A binder for this site has to cover exposed hydrophobic side chains while satisfying the polar groups among them. The target is a VapC family toxin from a Rhizobium type II toxin-antitoxin system, and its surface here mixes tryptophans and a methionine with acidic side chains and loops whose backbone is open to hydrogen bonding.

Target sequence: MTAPRGIYWDTNVVVALMEQSGIVHDLLWAILEVIEKKPVYVSTSALTFAELKVKPLQQRNFELLRAYEEWSSSRSWLDIWSITPPILDGAALLRATRAGLKLPDAIHLATALHSRCTHFLTADKGISDITDLVHPVSGPLDITRLTILRPDEPTLASLLKSLAE

Starting design, a 64-residue minibinder: MTPEQERESRERAARRGEPYNPDELPATPENREREIKALAAMPDRLHGSSTPRGARAARRRVLG

A model of the two together, with the target as the first chain:
Amino acid sequence: MTAPRGIYWDTNVVVALMEQSGIVHDLLWAILEVIEKKPVYVSTSALTFAELKVKPLQQRNFELLRAYEEWSSSRSWLDIWSITPPILDGAALLRATRAGLKLPDAIHLATALHSRCTHFLTADKGISDITDLVHPVSGPLDITRLTILRPDEPTLASLLKSLAE
Amino acid sequence: MTPEQERESRERAARRGEPYNPDELPATPENREREIKALAAMPDRLHGSSTPRGARAARRRVLG
Repeated sequence: MTAPRGIYWDTNVVVALMEQSGIVHDLLWAILEVIEKKPVYVSTSALTFAELKVKPLQQRNFELLRAYEEWSSSRSWLDIWSITPPILDGAALLRATRAGLKLPDAIHLATALHSRCTHFLTADKGISDITDLVHPVSGPLDITRLTILRPDEPTLASLLKSLAE
Repeated sequence: MTPEQERESRERAARRGEPYNPDELPATPENREREIKALAAMPDRLHGSSTPRGARAARRRVLG
């Protein structure tokens, strides 16, 4: 695995980190502990927090809502990106060129590209690597190649080894 | 915050199109450790997991 320079976490990964237990949960926390000493940021979108809050709002789980507020203020290692017109333009282009891509996923992917992440961590099996992106008017765009990682035990173990080196 | 740390924080805010926040903690290992430890205590309170112990065991299994 190429050493990551920026890692994008989508909503389902944050759910595994904060609301689940087991080996995936444990490995995600081990990864954050290694990141403490590395010049690597975790990036995500403001959209992520809108998605995270739906269920705890419905359930009146105020402790979980407060936990997500604390998460969103942990800015020494976490970059949270606003949804801007350039990101929305990128999301539209991704949807136009990738059949079946839903708008929330496209916003996450466009945010990862805009923030120049090298890796995108998601449980969504419908998302694949992005090596190029071509605009129908302006031609090929200058993007950082984005490698899709799944949050399963072997992938997270490999990521942890790569970050620890 | 050192001048270098302030410069880095300003650059990150500018890339995101955000105003500089002088209260933002610099990205030192000590500040990252503090923030991550505080977050790691929350799953234990929320659903009874032993997150710090589980993370240490997972790290040991993978890294030796």

All structures and binding changes here come from computer predictions, not measurements. Mutations are always in the binder, and each variant is compared with the template, the best design so far. Only a variant that improves on the template replaces it.

## Variant 1: R32Y, L39V, M42V and V62I

Binder Arg32 hydrogen-bonds to the target backbone at Ile35, Lys38, Val40 and Ser76. Binder Leu39 lies against target Trp29, Glu70, Trp71 and Trp77, binder Met42 against target Met18, Ala67 and Glu70, and binder Val62 against the target's C-terminal helix. With all four mutated, predicted affinity falls sharply relative to the template. No reliable pose emerges, and the loss cannot be assigned to any one mutation.

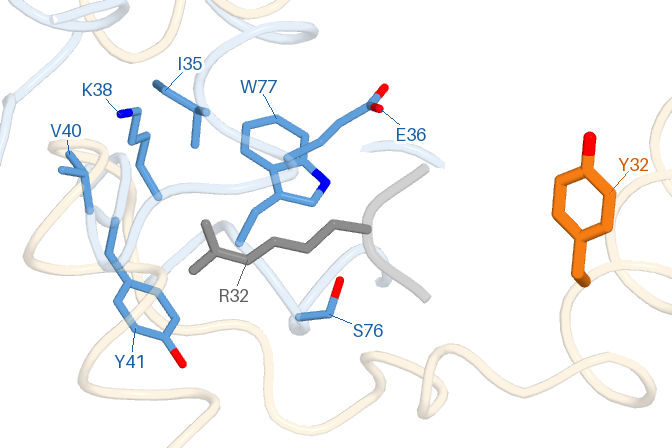
R32Y laid onto the template's pose, with the old side chain gray, the new one orange and target residues, including Ile35, Lys38 and Ser76, blue. Each close-up shows one of several predicted models, with close polar atoms joined by dashes; some don't hold up in repeat predictions, and the text doesn't count them.

## Variant 2: L39D

This mutation puts a carboxylate where binder Leu39 meets the target's tryptophans. In predicted binding, the template has a large advantage. The variant cannot be placed with confidence. A plausible cause is that, in this background, aspartate sheds water without finding enough polar partners in return.

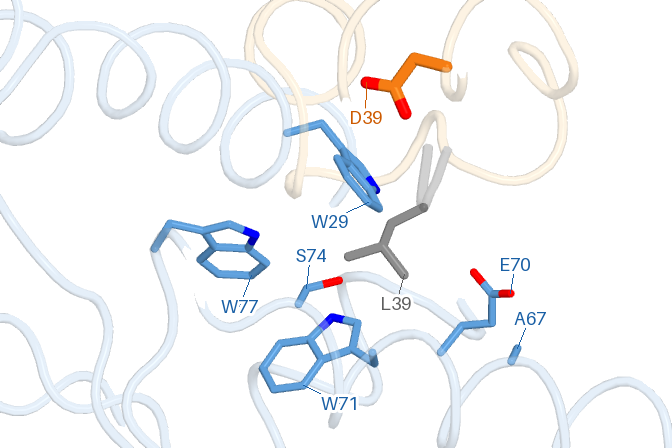
L39D laid onto the template's pose, among target Trp29, Glu70, Trp71 and Trp77.

## Variant 3: R32K

Lysine keeps the charge of binder Arg32 but lacks the branched guanidinium that engages the target backbone. I read the prediction as a loss for binding. Lys32 still bonds to target Ile35 and Lys38, but the bonds to Val40 and Ser76 disappear, probably because a single amine cannot span as many acceptors.

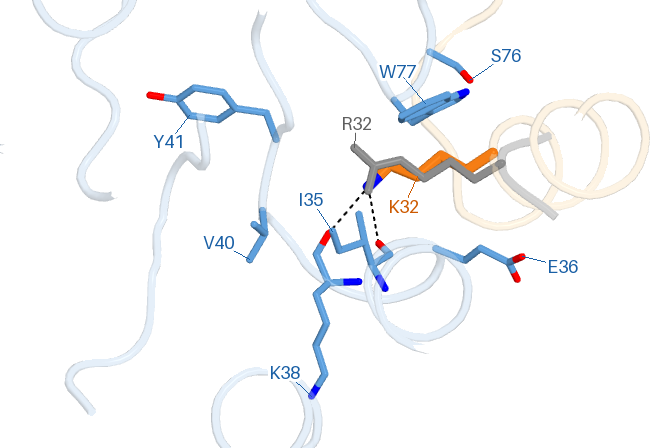
R32K beside target Ile35, Lys38, Val40 and Ser76.

## Variant 4: P43V

Binder Pro43, in helix 2, touches target Met18, His25 and Trp29. With valine there, predicted affinity increases, and the variant becomes the template. Val43 keeps the Met18 and Trp29 contacts, while binder Arg16 and Gly17 gain backbone hydrogen bonds to target Ser82. Valine restores the amide hydrogen that proline lacks, so it may steady the helix while still covering the hydrophobic patch.

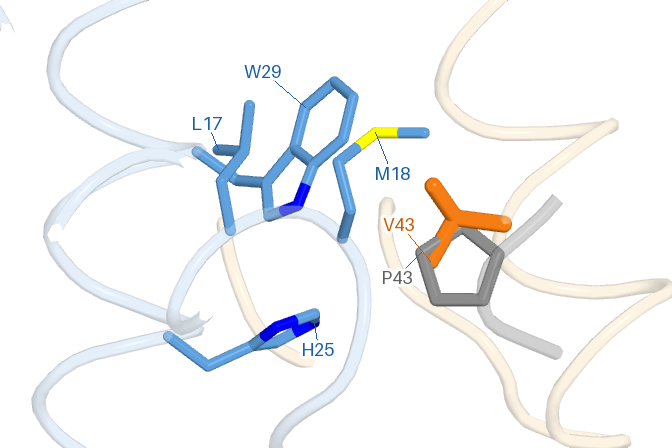
P43V against target Met18, His25 and Trp29.

## Variant 5: R16K, L25P, R32Q and L46K

Binder Arg16 forms a salt bridge with target Asp79 and hydrogen bonds with Ser74 and Ser82. Binder Leu25 grazes target Ser76, binder Arg32 holds the target backbone, and binder Leu46 rests on target Glu63 and Leu64. The binding prediction strongly favors the template. Lys16 loses those polar links, Pro25 has no stable contact, Gln32 bonds only to target Ser76, and Lys46 hardly reaches the surface. Several losses probably add up.

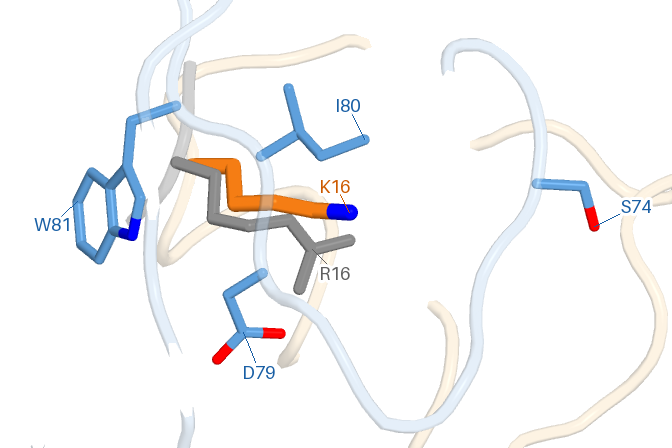
R16K near target Ser74, Asp79, Ile80 and Trp81.

## Variant 6: R32Y

Here the backbone-binding Arg32 of the binder is the only residue mutated. As I see it, this is a heavy loss for predicted binding. Tyr32 contacts target Glu36 and Trp77 and bonds to the backbone of target Leu32, but all of arginine's hydrogen bonds are gone. A rigid, neutral ring seems poorly suited to a cluster of carbonyls.

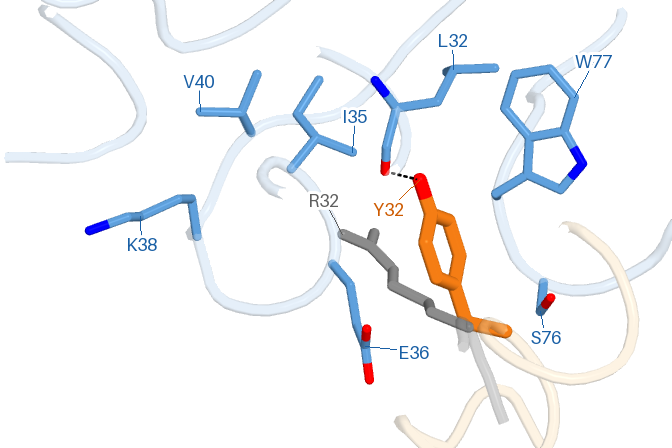
R32Y with target Leu32, Glu36, Ser76 and Trp77.

## Variant 7: A27N and V43Y

Binder Ala27 only brushes target Tyr41 and Ser76, whereas binder Val43 sits on target Met18 and Trp29. Modelled affinity drops steeply from the template's level. Asn27 settles against Ser76, and Tyr43 leaves Trp29 to reach target His25 and the backbone of Gln20. The ring may be too large for valine's place, though neither mutation is tested alone.

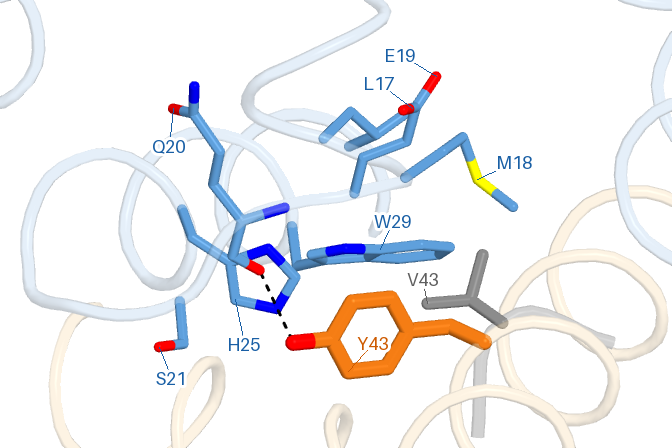
V43Y among target Met18, Gln20, His25 and Trp29.

## Variant 8: E24R, E35K, I36V and L63A

Binder Glu24 skims target Ser74 and Arg75, and binder Glu35 hydrogen-bonds to target Ser76. Binder Ile36 fits among target Trp29, Leu32, Glu36 and Trp77, while binder Leu63 covers target Leu160, Lys161 and Ala164. On computed binding, the template wins by a wide margin. There is no dependable pose to explain why, though smaller hydrophobic side chains and new positive charges near Arg75 could both contribute.

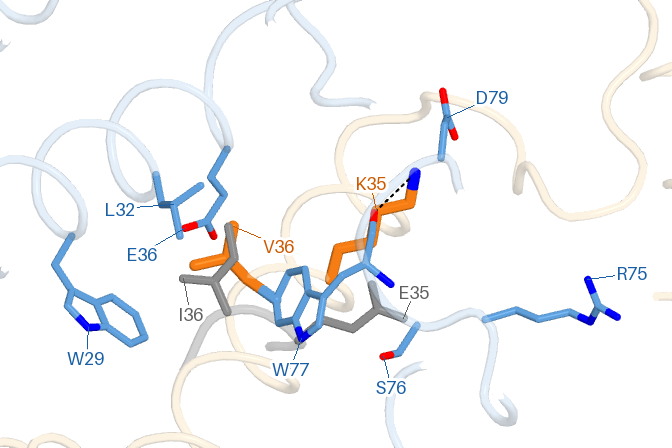
I36V and E35K with target Trp29, Leu32, Arg75, Ser76 and Trp77.

## Variant 9: E33R and L39H

Binder Glu33 lies against the similarly charged target Glu36, and binder Leu39 now touches target Met18, Trp29, Trp71 and Trp77. I take the pair as a non-event for predicted binding, so the template stays. Arg33 keeps the Glu36 contact without the repulsion. His39 stays against Trp29 and Trp71 and hydrogen-bonds to target Ser74, suggesting that a polar residue can fit here if it finds a partner.

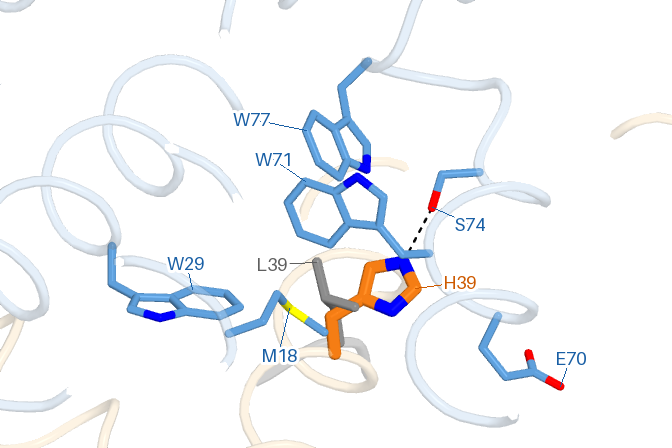
L39H among target Trp29, Glu70, Trp71 and Ser74.

## Variant 10: E18Q and P52L

Binder Glu18, in a loop, hydrogen-bonds to target Ser74, and binder Pro52, in helix 3, scarcely meets target Glu33. Expected affinity rises, and both mutations enter the template. Gln18 bonds to target Ser82 and the backbone of Ile80. Leu52 rests on target Glu33, which gains a salt bridge from binder Arg56. The amide's ability to donate hydrogen bonds, the removal of a helical proline, or both could account for the gain.

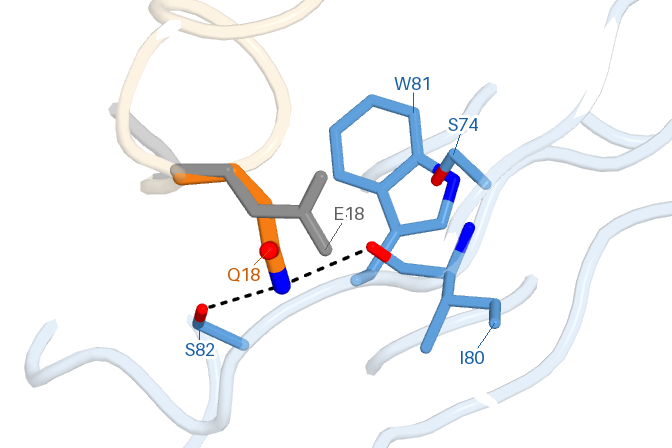
E18Q near target Ser74, Ile80, Trp81 and Ser82.

## Variant 11: R32K

In the updated template, binder Arg32 still bonds to the backbone of target Ile35, Lys38, Val40 and Ser76. Against the lysine variant, the predicted binding advantage goes to the template. Lys32 again keeps only the bonds to Ile35 and Lys38, which supports the idea that arginine's wider span matters in this background.

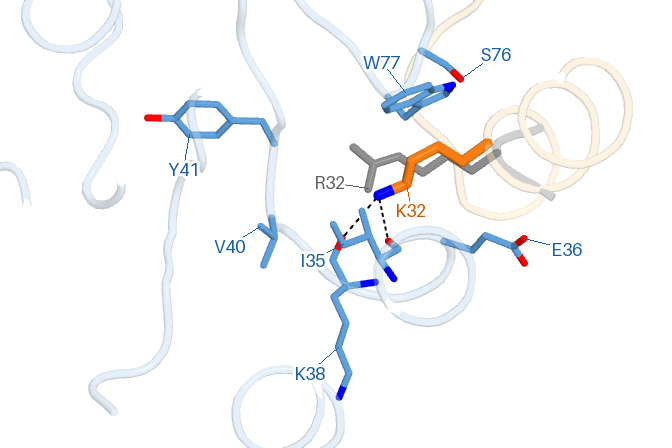
R32K with target Ile35, Lys38, Val40 and Ser76.

## Variant 12: I36T

Threonine replaces binder Ile36, which nestles among target Trp29, Leu32, Glu36 and Trp77. To my eye, the prediction is a setback for binding. Thr36 hydrogen-bonds to Glu36 and Trp77 but retains close packing only with Trp29. The new bonds apparently fail to repay the lost hydrophobic contact.

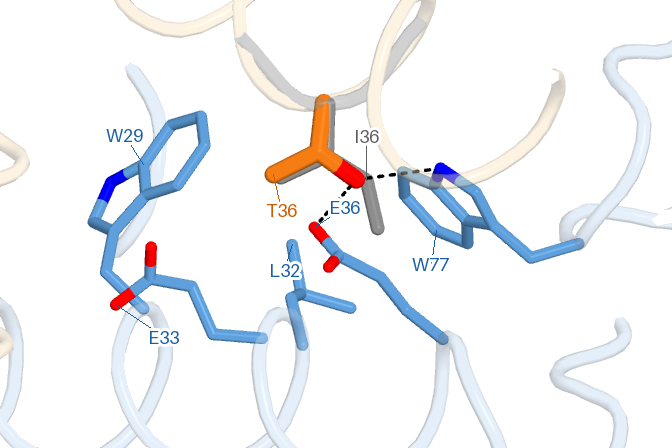
I36T among target Trp29, Leu32, Glu36 and Trp77.

## Variant 13: S9M, R12K, R32K and L39D

Binder Ser9 has no lasting target contact, and binder Arg12 engages target Tyr41 and Asp79. Binder Arg32 holds the target backbone, and binder Leu39 lies on target Met18 and the tryptophans. Predicted affinity increases over the template's, and all four mutations are carried forward.

Met9 remains off the interface, and Lys12 keeps the Asp79 salt bridge. Asp39 hydrogen-bonds to target Trp71 and Trp77 and pairs with target Arg75, while the backbones of binder Asn31 and Lys32 bond to target Ser76. Both L39D and R32K were harmful alone in earlier templates. Here the carboxylate has polar partners that may offset the cost of burying it, but the contacts do not reveal which mutation makes that possible.

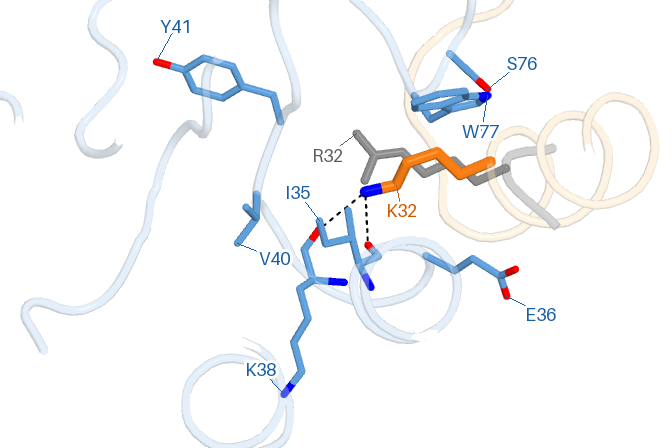
R32K near target Ile35, Glu36, Lys38, Ser76 and Trp77.

## Variant 14: R15Y and E24L

Binder Arg15 lightly touches target Trp81, and binder Glu24 sits on target Ser74, close to the negative charge of Asp79. The template comes out ahead in modelled binding. Tyr15 lies against Trp81 and Leu24 against target Ser74 and Arg75, but binder Lys12 loses its salt bridge, and binder Arg16 and Lys32 each lose a backbone hydrogen bond. Those polar links may be worth more than the added packing.

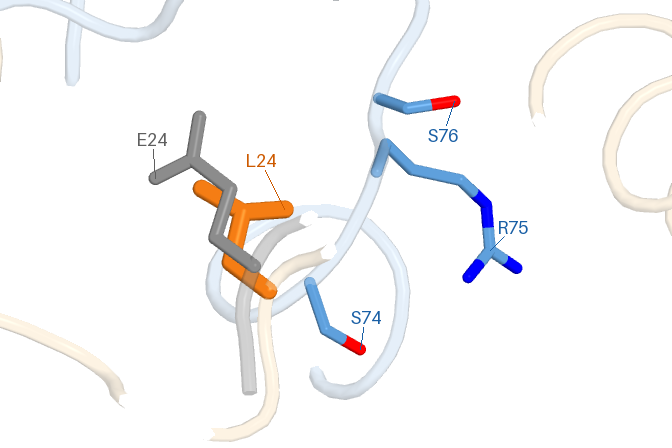
E24L beside target Ser74, Arg75 and Ser76.

## Variant 15: K32R

Binder Lys32, whose side chain bonds to the backbone of target Ile35 and Lys38, reverts to arginine. I call this neutral for predicted binding, and the template keeps lysine. Arg32 recovers the side-chain bonds to target Val40 and Ser76. The contacts do not explain why this brings no benefit, although binder Asp39 may now help secure the same region.

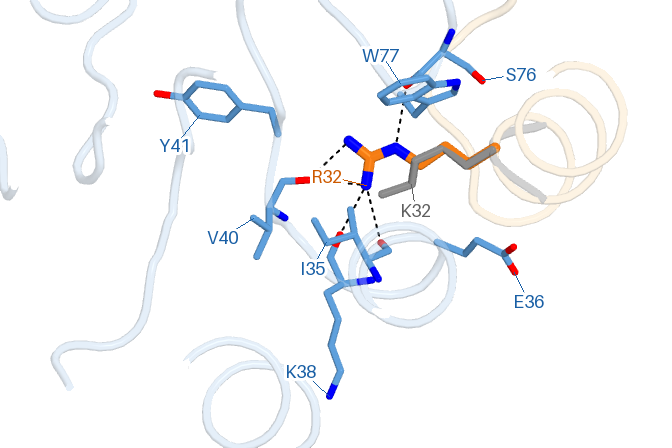
K32R with target Ile35, Lys38, Val40 and Ser76.

## Variant 16: E33R

This mutation reverses the charge of binder Glu33, next to target Glu36. Variant and template tie in predicted binding, so glutamate stays. Arg33 touches Glu36 without forming a salt bridge. Water may screen the charges enough that the original repulsion costs little.

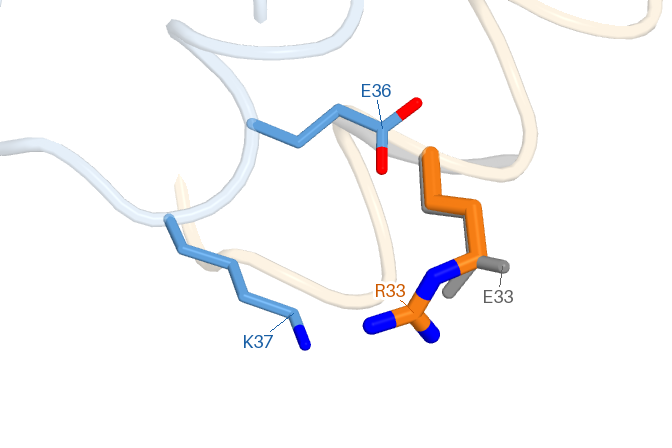
E33R next to target Glu36 and Lys37.

## Variant 17: L52T and A58S

In helix 3, binder Leu52 contacts target Glu33, and binder Ala58 fits against target Asp26 and Leu27. With both made polar, computed affinity decreases greatly. Neither new residue holds a stable contact, and binder Thr51 and Ala55 lose target Trp29. Helix 3 seems to loosen from the surface, perhaps because both replacements are less hydrophobic and less favorable in a helix.

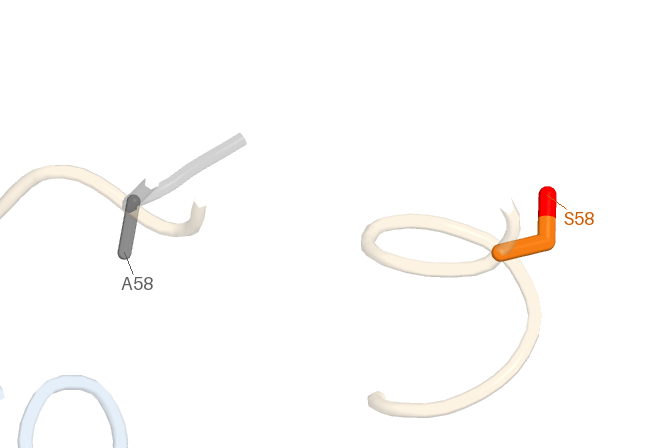
A58S, with the old binder laid onto the new pose and no target residue close enough to draw.

## Variant 18: E24R and A58L

Binder Glu24 lies near target Ser74 and Asp79, and binder Ala58 presents its methyl group to target Asp26 and Leu27. In my reading, predicted binding suffers a large loss. Arg24 pairs with Asp79 and Leu58 adds contact with target Ile23, but binder Lys12 and Arg16 both lose their Asp79 salt bridges. Arg24 may compete for that carboxylate, or leucine may be too bulky beneath helix 3. The variant does not separate the two.

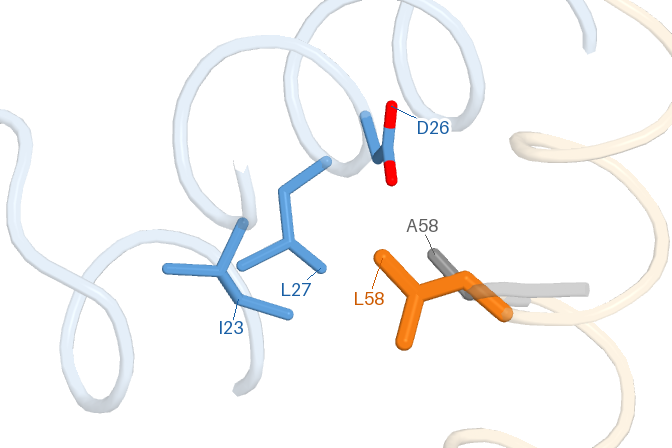
A58L beside target Ile23, Asp26 and Leu27.

## The best design and what the target wants

Variant 13 is the best design overall, with a confidently modelled interface and far better predicted binding than the start. It carries S9M, R12K, E18Q, R32K, L39D, P43V and P52L.

Final sequence: MTPEQEREMREKAARRGQPYNPDELPATPENKEREIKADAAMVDRLHGSSTLRGARAARRRVLG

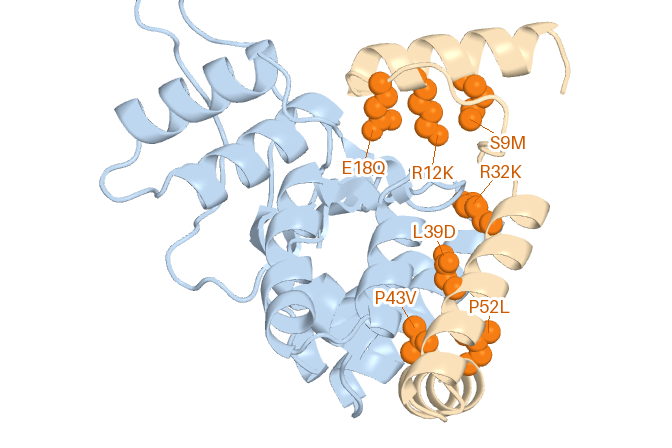
The final complex, with the target pale blue, the binder pale orange and the side chains that differ from the start as orange spheres.

The predictions favor an interface centered on binder helix 2, with compact hydrophobic residues, Ile36 and Val43, around target Trp29. Binder position 32 needs a positively charged donor for the target's backbone carbonyls. Arginine is the safer choice, since lysine matches it only in the final background. Binder position 39 accepts leucine, or aspartate when it can reach target Trp71, Arg75 and Trp77, so that aspartate should not be transferred to another design on its own.

On the flanks, the favored designs keep basic residues at binder positions 12 and 16 facing target Asp79, and hydrogen bonds from binder residues 16 to 18 to target Ile80 and Ser82. Binder helix 3 stays close to the target through Leu52, a small Ala58, and hydrophobic Val62 and Leu63. The charge at binder position 33 matters little.

The predictions argue against tyrosine at binder position 32 and threonine at 36. Tyrosine at 43 and serine or leucine at 58 are also suspect, though they appear only alongside other mutations. A new contact is seldom predicted to help when it comes at the expense of established ones.